Reading Changes in a Minibinder Against Endoribonuclease L-PSP

The target is Endoribonuclease L-PSP from Pseudomonadota.

Target sequence: MNTIPLPQGNYRPAKRHADIIYTAGMTPRREGVLIQHGPVANDVPLSEYREAVMLACANAIAAAHSLLMPDEIVADVLSMTVFIASRSDFTAHAQLADYASDYLLERYGSAGIGARAAVGVISLPGSSPVEIQLVVAAGKASP

Starting binder sequence: MADYFYYLFFFEEPKTFEELKKLAEKYFGKDSKKGKKQAKKIKELEKKTKGFSEIQKQNLRLNFFFKILQQ

Here is the predicted structure of the unmutated complex.
């Protein structure tokens, strides 16, 4: 049986106001442990980070789902911000972020594709290579 | 920034109601009271969503799945 670890900071994994859900920034942790550490290296194929980017996105979307009612769906992913720990001369932010966009597209279709920023930062918590924050709109599914 | 994090069985996401049922059985035990209750809820969800698009069905299956993981 898997358990979800409690936050150690003074924050919520997600917060809902009306139909809008904001997630915390999520890192690529599985069972509490980062599956990869950064910063993203300029001389490593981008594909080496694909699983980490996808997992960070999955952790963020799971946080959003925690505030949906059982009969609700993610009606839109309104915004995705991808933070990438990288050197100042790294320039492939959009290509890394595309792994997260592809994850959302596959699962939510066009509703998974919203406004996006992919930006470099000097460091992330725990030496994470990436961190992803989502804003989503809740809605009802109907035929 | 958060010092903590959530974890998932990222690559075990269900793609069908049968896969979702098997995942619930794995997490709660096939013959347990919780497992039987979850199987009934999944069957009800499948019936309720018969006219829905596959994207809508998957959205709801993922909602159910993530709530199981957060138990």
């Amino acid at each position: 049986m898997n358990t979800i670890p409690l936050p150690q900071g003074n924050y919520r994994p997600a917060k809902r106001h009306a139909d809008i859900i904001y997630t915390a920034g999520m890192t690529p942790r599985r069972e509490g442990v980062l599956i990869q550490h950064g910063p993203v290296a300029n001389d490593v194929p981008l594909s080496e980070y694909r699983e980490a980017v996808m997992l960070a996105c999955a952790n963020a979307i799971a946080a959003a789902h925690s505030l949906l009612m059982p009969d609700e769906i993610v009606a839109d992913v309104l915004s995705m911000t991808v933070f990438i720990a990288s050197r100042s001369d790294f320039t492939a932010h959009a290509q890394l972020a595309d792994y997260a966009s592809d994850y959302l597209l596959e699962r939510y279709g066009s509703a998974g594709i919203g406004a996006r920023a992919a930006v470099g930062v000097i460091s992330l918590p725990g030496s994470s290579p990436v961190e992803i924050q989502l804003v989503v709109a809740a809605g009802k599914a109907s035929p | 920034m958060a010092d903590y994090f959530y974890y998932l069985f990222f690559f075990e996401e269900p793609k069908t109601f049968e896969e979702l049922k098997k995942l619930a059985e794995k997490y709660f035990g096939k013959d347990s009271k919780k497992g039987k209750k979850q199987a009934k809820k999944i069957k009800e969800l499948e019936k309720k969503t018969k006219g829905f698009s596959e994207i809508q069905k998957q959205n709801l299956r993922l909602n159910f799945f993530f709530k199981i993981l957060q138990q």

Everything told here, structures and binding effects alike, comes from computation; none of these binders has been made or tested in a laboratory.

The first design makes one change to the baseline, which at this point is the starting binder: p.Leu69Phe, near the end of the binder's fourth helix. Predicted affinity is about the same, and the baseline stays as it is. Leu69 has only light contact with the target's Asn2 and Ile4, and Phe69 finds no steady partner there. Elsewhere, the binder's Tyr4 comes to rest against the target's Glu31. With so little contact at position 69 before or after, a nearly unchanged prediction is unsurprising.

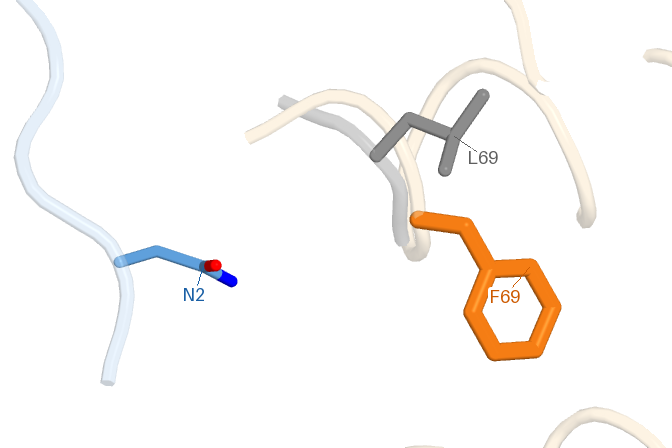
Close-up of p.Leu69Phe, with the old side chain in gray, the new one in orange and the target's Asn2 in blue. These views use one predicted model apiece and draw its polar contacts as dashes; the description keeps to bonds found in a majority of the models.

The next design combines p.Glu13Trp, in the loop after the first helix, with p.Ile55Trp and p.Gln56Leu, both on the fourth helix. It is predicted to diminish binding strongly, so none of the three is kept. In the baseline, Glu13 forms a salt bridge with the target's Arg107 and both packs against and hydrogen-bonds to Tyr103. Ile55 lies against Tyr108, while Gln56 touches Ala141 and hydrogen-bonds to the backbone of Ser142. The model settles on no reliable arrangement for the changed binder, so its new contacts cannot be read. One possible factor is that leucine's nonpolar side chain cannot replace the hydrogen bond from Gln56, but the three changes are not separated.

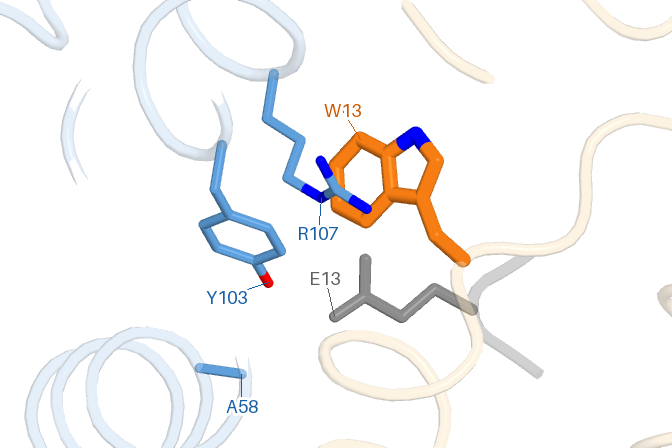
Close-up of p.Glu13Trp beside the target's Ala58, Tyr103 and Arg107.

Another design changes two residues of the first helix, p.Phe5Leu and p.Tyr7Thr, and one of the fourth, p.Asn59Tyr. Its predicted affinity is much lower, and the baseline is unchanged. Before the changes, Phe5 packs against the target's Arg29 and Tyr7 against Arg30. Asn59 sits against Ile73, Val74 and Tyr108 and hydrogen-bonds to the backbone of Val74. Again, the prediction gives no dependable placement for the new side chains. Tyrosine is much larger than asparagine and may crowd position 59, though the shared result cannot be pinned on it.

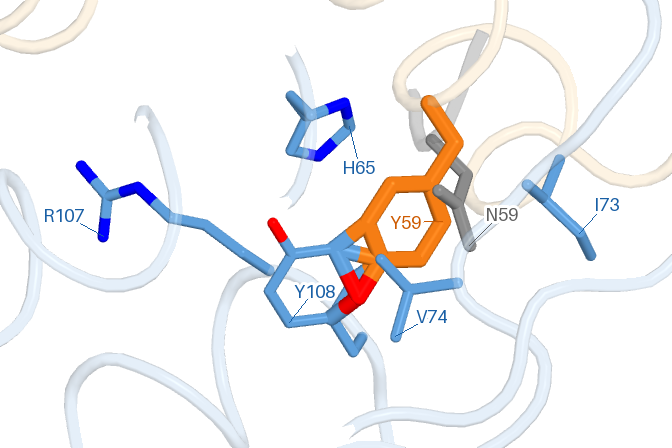
Close-up of p.Asn59Tyr near the target's His65, Ile73, Val74, Arg107 and Tyr108.

Four changes come next: p.Phe5Tyr, p.Tyr6Phe and p.Phe9Tyr on the first helix, and p.Phe52Gly in the loop before the fourth. Together they are predicted to destabilize the complex, and none is carried forward. Tyr5 leaves Arg29 for the target's Ile4 and Pro13. Phe6 gives up Ile4 for a faint touch on Asn59, and Tyr9 has no steady contact, where Phe9 had only a slight one with Arg30. At position 52, packing against Ala141, Ser142 and Pro143 disappears. That loss fits glycine's lack of a side chain, and it may contribute to the result. Elsewhere, the binder's Leu60 gains contact with Ala141, while Leu8 loses Ala58.

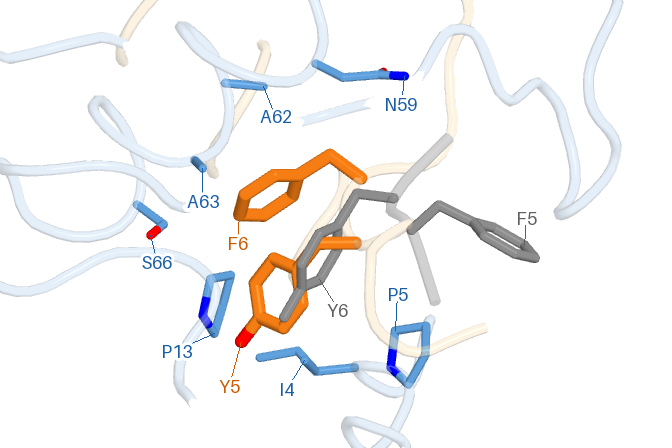
Close-up of p.Phe5Tyr and p.Tyr6Phe, with the target's Ile4, Pro5, Pro13 and Asn59 among the residues drawn.

The following design carries p.Leu8Ile and p.Phe10Leu on the first helix, with p.Phe11Gly and p.Glu13Pro in the loop behind it. Predicted affinity is higher, and all four changes enter the baseline. The binder also shifts on the target, so the contacts change widely. Ile8 keeps only a light touch, on Arg107, in place of packing against Ala58, Asn59 and Ala62. Leu10, unlike Phe10, packs against Met54 and Leu55, and Gly11 gains a hydrogen bond from its own backbone to Arg107. Pro13 gives up glutamate's salt bridge but packs against Glu106 and Arg107. Elsewhere, the binder's Asp3 forms a salt bridge with Arg30, Tyr6 hydrogen-bonds to Glu51, and the backbone of Phe9 hydrogen-bonds to Tyr103. Nonpolar Leu10 suits its nonpolar neighbors, which may help, but the gain belongs to the set.

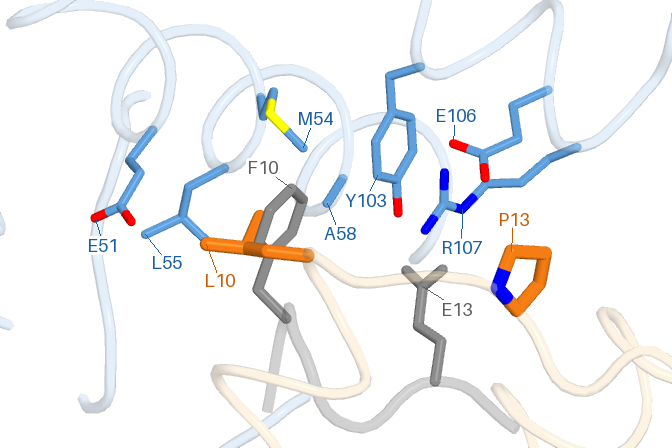
Close-up of p.Phe10Leu and p.Glu13Pro around the target's Glu51, Met54, Leu55, Tyr103, Glu106 and Arg107.

From this updated baseline, a design tries p.Asp3Glu on the first helix, p.Phe52Leu in the loop and p.Leu60Lys on the fourth helix. It is predicted to destabilize the complex severely, and the baseline remains. Asp3 has its salt bridge with the target's Arg30, Phe52 packs against Ala141, Ser142 and Pro143, and Leu60 lies against Asp71, Ile73 and Ala141. No trustworthy pose emerges for the replacements. A charged lysine may sit poorly beside nonpolar Ile73 and Ala141, even with acidic Asp71 nearby, but its share of the loss is unknown.

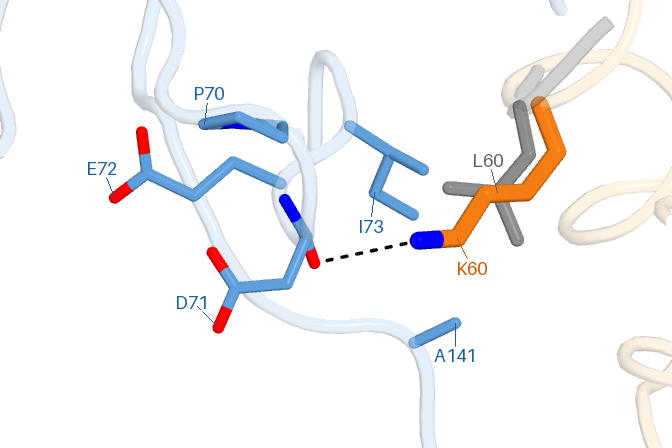
Close-up of p.Leu60Lys beside the target's Pro70, Asp71, Glu72, Ile73 and Ala141.

The next set is p.Phe9Tyr on the first helix, p.Glu12Ile in the loop, and p.Asn59His and p.Leu60Val on the fourth helix. Predicted affinity is much lower, and the set is dropped. Yet Tyr9 gains contacts: it packs against Thr3, Leu55 and Ala58 as well as Ala62, and hydrogen-bonds to Asn59 and to the backbones of Ala58 and Asn59. Ile12 removes a negative charge from near the target's Glu106 but finds no steady partner. His59 keeps Ile73, loses Val74 and Tyr108 as packing partners, and moves its hydrogen bond to the backbone of Tyr108. Val60 only grazes Ile73 and Ala141, perhaps because it is shorter than leucine. Nearby, the binder's Ile55 loses Tyr108 and Gln56 loses Ala141. More contacts at one position evidently do not guarantee a better prediction overall.

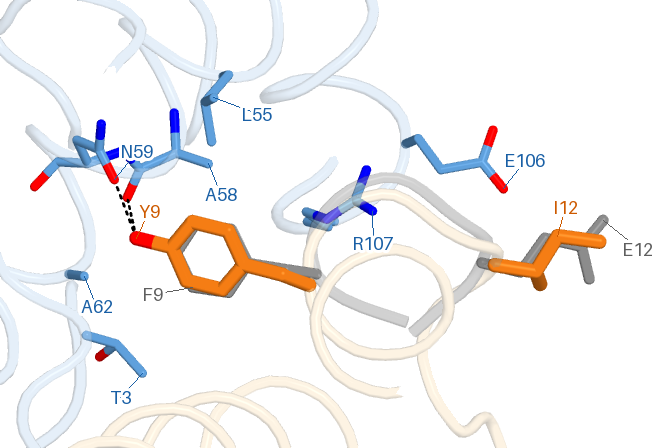
Close-up of p.Phe9Tyr and p.Glu12Ile, with the target's Thr3, Leu55, Ala58, Asn59 and Glu106 among the residues drawn.

Four changes on the fourth helix follow: p.Ile55Lys, p.Gln56Glu, p.Leu60Ala and p.Leu62Asn. They are predicted to diminish binding greatly, and the baseline stands. Ile55 packs against the target's Tyr108, and Leu62 against Arg107 and Tyr108. Gln56 reaches Ala141 and the backbone of Ser142, while Leu60 covers Asp71, Ile73 and Ala141. The new binder has no reliable predicted placement. Three nonpolar side chains become smaller or polar at once, which may strip away much of the packing, but no single change can be blamed.

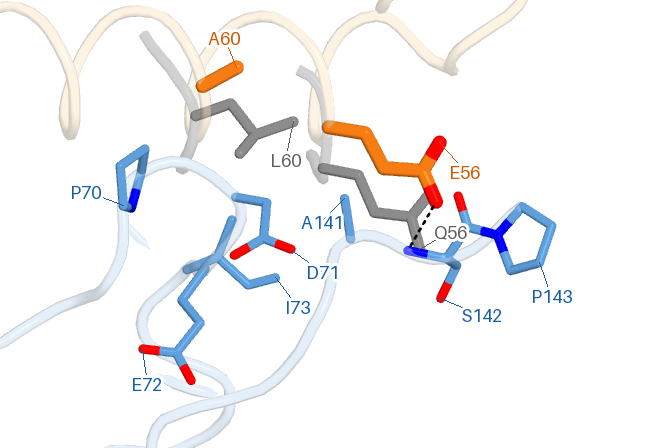
Close-up of p.Gln56Glu and p.Leu60Ala near the target's Asp71, Ile73, Ala141, Ser142 and Pro143.

A single change, p.Leu60Phe, revisits the middle of that helix. Its predicted affinity is lower, so leucine stays. Phe60 packs against the same target residues as Leu60: Asp71, Ile73 and Ala141. The contacts therefore do not explain the loss; the larger ring may simply fit less comfortably in the same place.

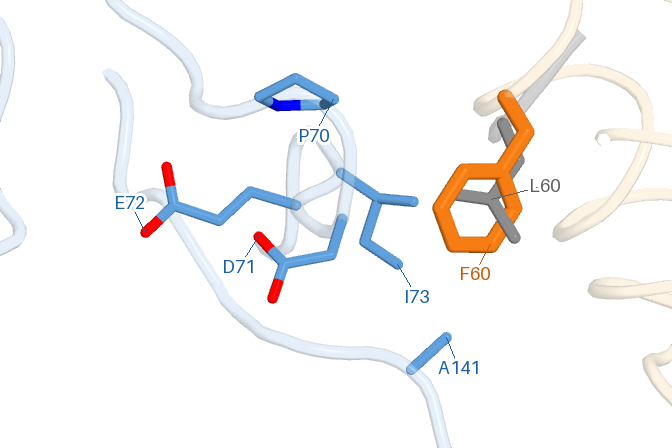
Close-up of p.Leu60Phe against the target's Pro70, Asp71, Glu72, Ile73 and Ala141.

Further along the helix, one design makes only the change p.Lys67Phe. It is predicted to destabilize the complex strongly, and lysine is retained. Lys67 hydrogen-bonds to the backbones of the target's His65 and Leu68; Phe67 instead packs against Pro70. Phenylalanine's side chain cannot form those hydrogen bonds, a likely reason for the drop. The binder's Leu60 also loses Asp71, while its Met1 gains contact with the target's own Met1.

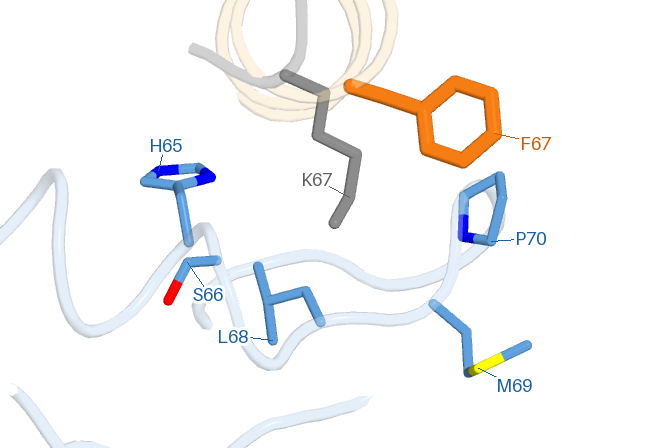
Close-up of p.Lys67Phe around the target's His65, Ser66, Leu68, Met69 and Pro70.

Next come p.Tyr6Lys on the first helix and p.Leu62Gln and p.Asn63His on the fourth. Predicted affinity is much lower, and the baseline does not change. Tyr6 packs against the target's Arg30 and hydrogen-bonds to Glu51, while Leu62 packs against Arg107 and Tyr108. Asn63 lies against His65 and Leu68 and hydrogen-bonds to His65 and to the backbones of Met69, Pro70 and Glu72. The model offers no confident view of what replaces these contacts. Histidine is larger than asparagine and may not preserve this dense set of hydrogen bonds, though the changes remain entangled.

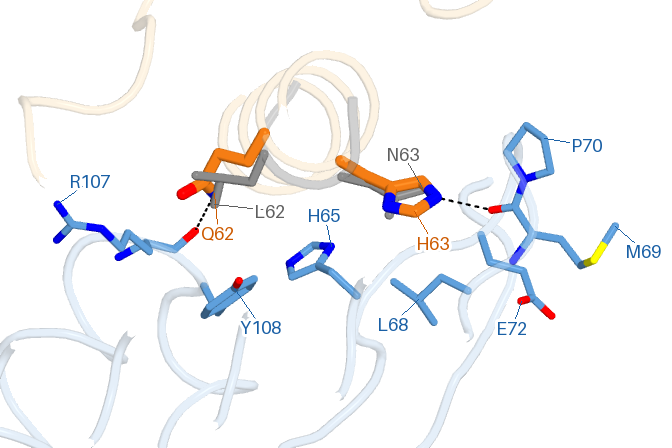
Close-up of p.Leu62Gln and p.Asn63His near the target's His65, Leu68, Met69, Glu72, Arg107 and Tyr108.

Another four-part design has p.Ile55Arg, p.Asn59Phe, p.Lys67Tyr and p.Gln70Leu, all on the fourth helix. It is predicted to diminish binding greatly, and nothing is carried forward. The baseline has Ile55 against the target's Tyr108, Asn59 on Ile73, Val74 and Tyr108 with its hydrogen bond to Val74's backbone, and Lys67 bonded to the backbones of His65 and Leu68. Gln70 packs against Ile4 and Ser66 and hydrogen-bonds to the backbone of Ala62. The new side chains have no dependable predicted positions. Leucine cannot supply Gln70's hydrogen bond, which may matter, but the design does not isolate that effect.

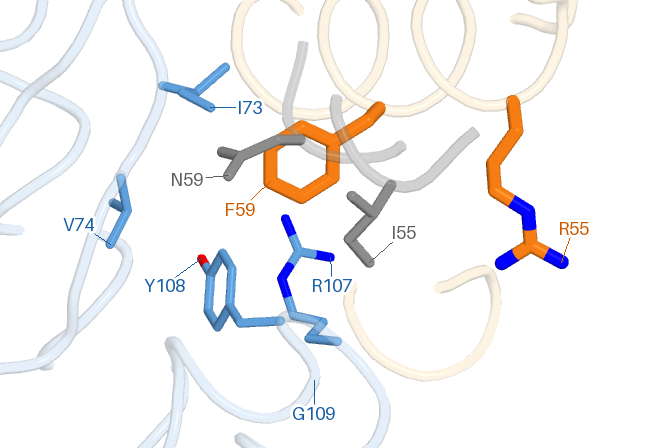
Close-up of p.Ile55Arg and p.Asn59Phe beside the target's Ile73, Val74, Arg107, Tyr108 and Gly109.

Position 59 is then changed alone, as p.Asn59Met. The predicted affinity barely moves, and asparagine remains in the baseline. Met59 still packs against the target's Ile73 and Tyr108 but loses Val74, including the hydrogen bond to its backbone. Methionine's nonpolar side chain may make up for that lost bond through its remaining packing.

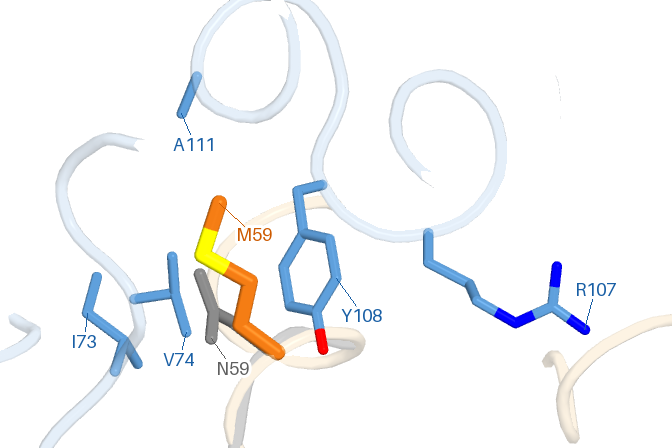
Close-up of p.Asn59Met around the target's Ile73, Val74, Arg107, Tyr108 and Ala111.

A separate design makes only p.Leu62Asn. Predicted affinity is lower, and leucine stays. Leu62 packs against the target's Arg107 and Tyr108; Asn62 keeps Tyr108 and hydrogen-bonds to the backbone of Arg107 but no longer packs against that residue. The binder's Tyr6 also loses its hydrogen bond to Glu51. Asparagine is smaller and more polar, so the new hydrogen bond may not repay the lost nonpolar packing.

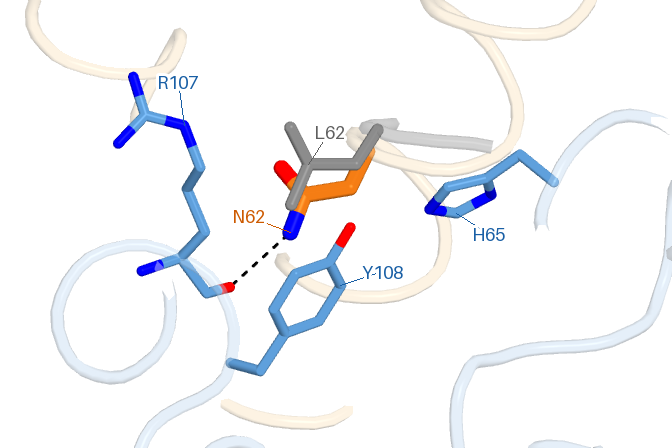
Close-up of p.Leu62Asn near the target's His65, Arg107 and Tyr108.

On the first helix, p.Asp3Glu is now tested by itself. It is predicted to leave binding about the same, and aspartate is kept. Glu3 carries the same charge but loses the salt bridge with the target's Arg30. The binder's Tyr6 also loses its contacts with Arg30 and Glu51, while Phe9 gains packing against Thr3. The nearly level result suggests that this surface salt bridge contributes little to the prediction.

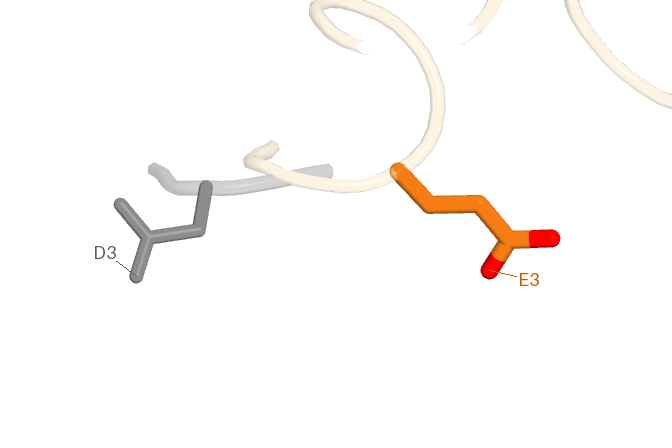
Close-up of p.Asp3Glu, with the old binder laid onto the new pose and no target residue close enough to be drawn.

The next design joins p.Phe5Met on the first helix to p.Gln58Trp and p.Leu69Met on the fourth. It is predicted to destabilize the complex, so the baseline is retained. Met5 lightly touches the target's Pro5, where Phe5 had no steady contact. Trp58 packs against Arg107 and Tyr108, more than Gln58's slight touch on Arg107. Met69 only brushes Met1, whereas Leu69 packs against Thr3 and hydrogen-bonds to it through its own backbone. The binder shifts, and Asp3, Tyr6 and the backbone of Phe9 lose their polar links to Arg30, Glu51 and Tyr103. Bulky Trp58 may help force that shift, but the combination does not prove it.

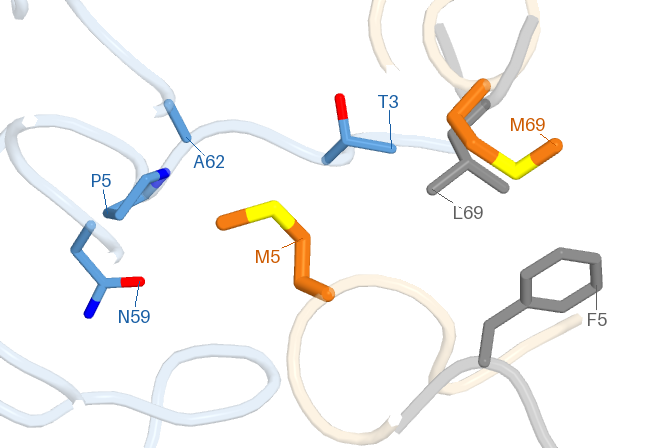
Close-up of p.Phe5Met and p.Leu69Met, with the old binder laid onto the new pose and the target's Thr3, Pro5, Asn59 and Ala62 drawn.

Position 58 is changed alone in the following design, p.Gln58Ala. This is predicted to boost binding, and Ala58 joins the baseline. Gln58 makes only light contact with the target's Arg107, and Ala58 makes no steady contact at all. Elsewhere, the binder's Phe5 gains Ile4, but Asn63 loses its hydrogen bond to His65 and Leu69 its packing against Thr3. These contacts do not account for the gain. One possibility is that a small side chain suits this thinly contacted spot better than a larger polar one.

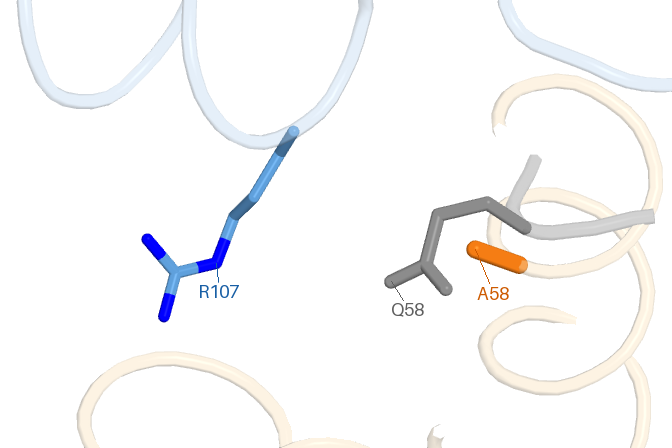
Close-up of p.Gln58Ala beside the target's Arg107.

With Ala58 in place, a design combines p.Phe52Leu in the loop with p.Gln56Glu and p.Lys67Arg on the fourth helix. Its predicted affinity is much lower, and all three are left out. Leu52 still packs against the target's Ala141, Ser142 and Pro143, and Glu56 still contacts Ala141 and hydrogen-bonds to the backbone of Ser142. Arg67 keeps its hydrogen bond to Leu68's backbone, loses the one to His65's and packs against Pro70. The binder's Phe5 loses Ile4 and Ala62, although Leu62 gains packing against Arg107 and Tyr108. The larger arginine may disturb the arrangement that lysine allows, but these contacts do not fully explain so large a drop.

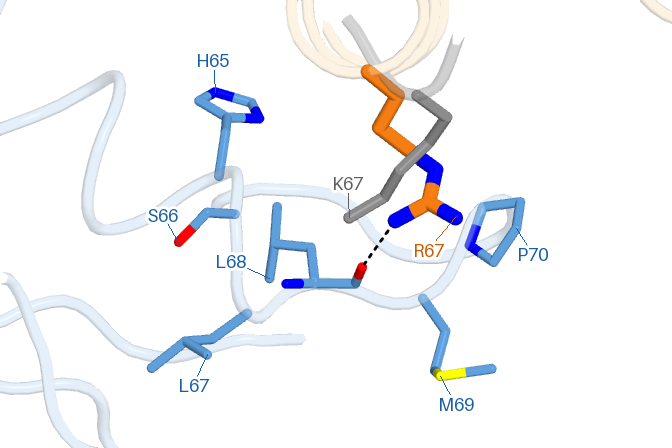
Close-up of p.Lys67Arg around the target's His65, Ser66, Leu68, Met69 and Pro70.

One more design brings together p.Phe9Leu on the first helix and p.Gln56Ser and p.Phe64Val on the fourth. Predicted affinity is higher, and all three changes become part of the baseline. Leu9 trades packing against the target's Ile61, Ala62 and His65 for Thr3 and Ala58; its backbone still hydrogen-bonds to Tyr103 and now also to Arg107. Ser56 gives up Ala141 but keeps the hydrogen bond to Ser142's backbone. Position 64 has no steady target contact before or after. Nearby, the binder's Tyr6 gains Met1 and Glu51, and Leu10 gains Glu51, while Phe5 loses Thr3 and Ile4. The smaller Leu9 may let the first helix settle more favorably, though the gain cannot be assigned to it alone.

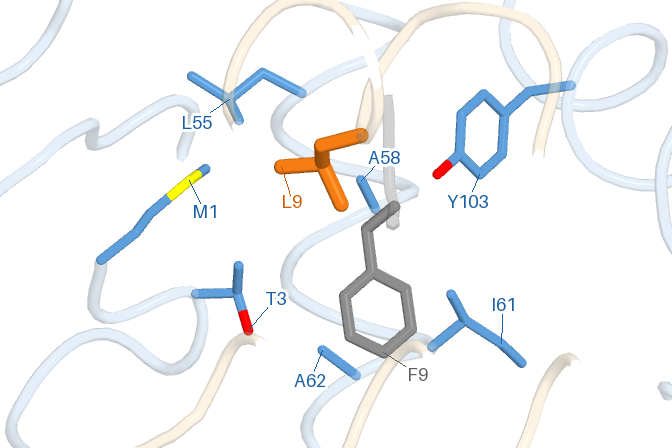
Close-up of p.Phe9Leu near the target's Met1, Thr3, Leu55, Ala58, Ile61, Ala62 and Tyr103.

This last baseline is the best design overall, with a predicted affinity far higher than that of the starting binder. It carries p.Leu8Ile, p.Phe9Leu, p.Phe10Leu, p.Phe11Gly, p.Glu13Pro, p.Gln56Ser, p.Gln58Ala and p.Phe64Val.

Best binder sequence: MADYFYYILLGEPPKTFEELKKLAEKYFGKDSKKGKKQAKKIKELEKKTKGFSEISKANLRLNVFFKILQQ

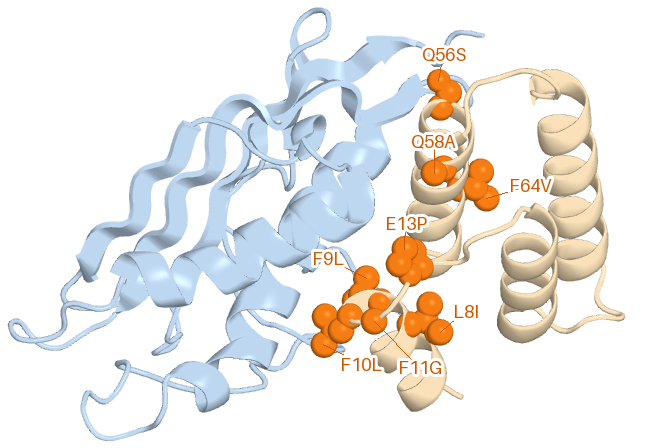
The whole complex of the best design, with the target in pale blue, the binder in pale orange and the side chains that differ from the start as orange spheres.

For this target, the predictions favor a fourth helix that mixes nonpolar packing with well-placed hydrogen bonds. Leucine is the best choice tried at binder position 60, against the target's Asp71, Ile73 and Ala141, and at position 62, against Arg107 and Tyr108. Phe60 and Asn62 each lower the prediction on their own. Lys67 deserves the most protection: phenylalanine alone costs a great deal there, and tyrosine and arginine appear only in combinations that do badly. Asn63 and Gln70 also make hydrogen bonds worth keeping, although their replacements were tried only in company.

Other positions allow more freedom. Asparagine and methionine are nearly equal at 59, while tyrosine, histidine and phenylalanine occur only in poor combinations. Position 58 favors small alanine over glutamine. At 56, serine can keep the hydrogen bond to Ser142's backbone, and it belongs to a favorable set. Phe52 is a sensible side chain to keep against Ala141, Ser142 and Pro143, since glycine and leucine appear only in designs that fare worse, but neither was tested alone.

On the first helix and the loop after it, the predictions favor Leu9, Leu10, Gly11 and Pro13 as parts of successful combinations, not as separately proven gains. Asp3 can become glutamate with little predicted effect. What to avoid is clearest where single changes speak: an aromatic at 67, a larger ring at 60 and a polar asparagine at 62. Elsewhere, the safest course is to preserve the contacts already made and to test changes one at a time.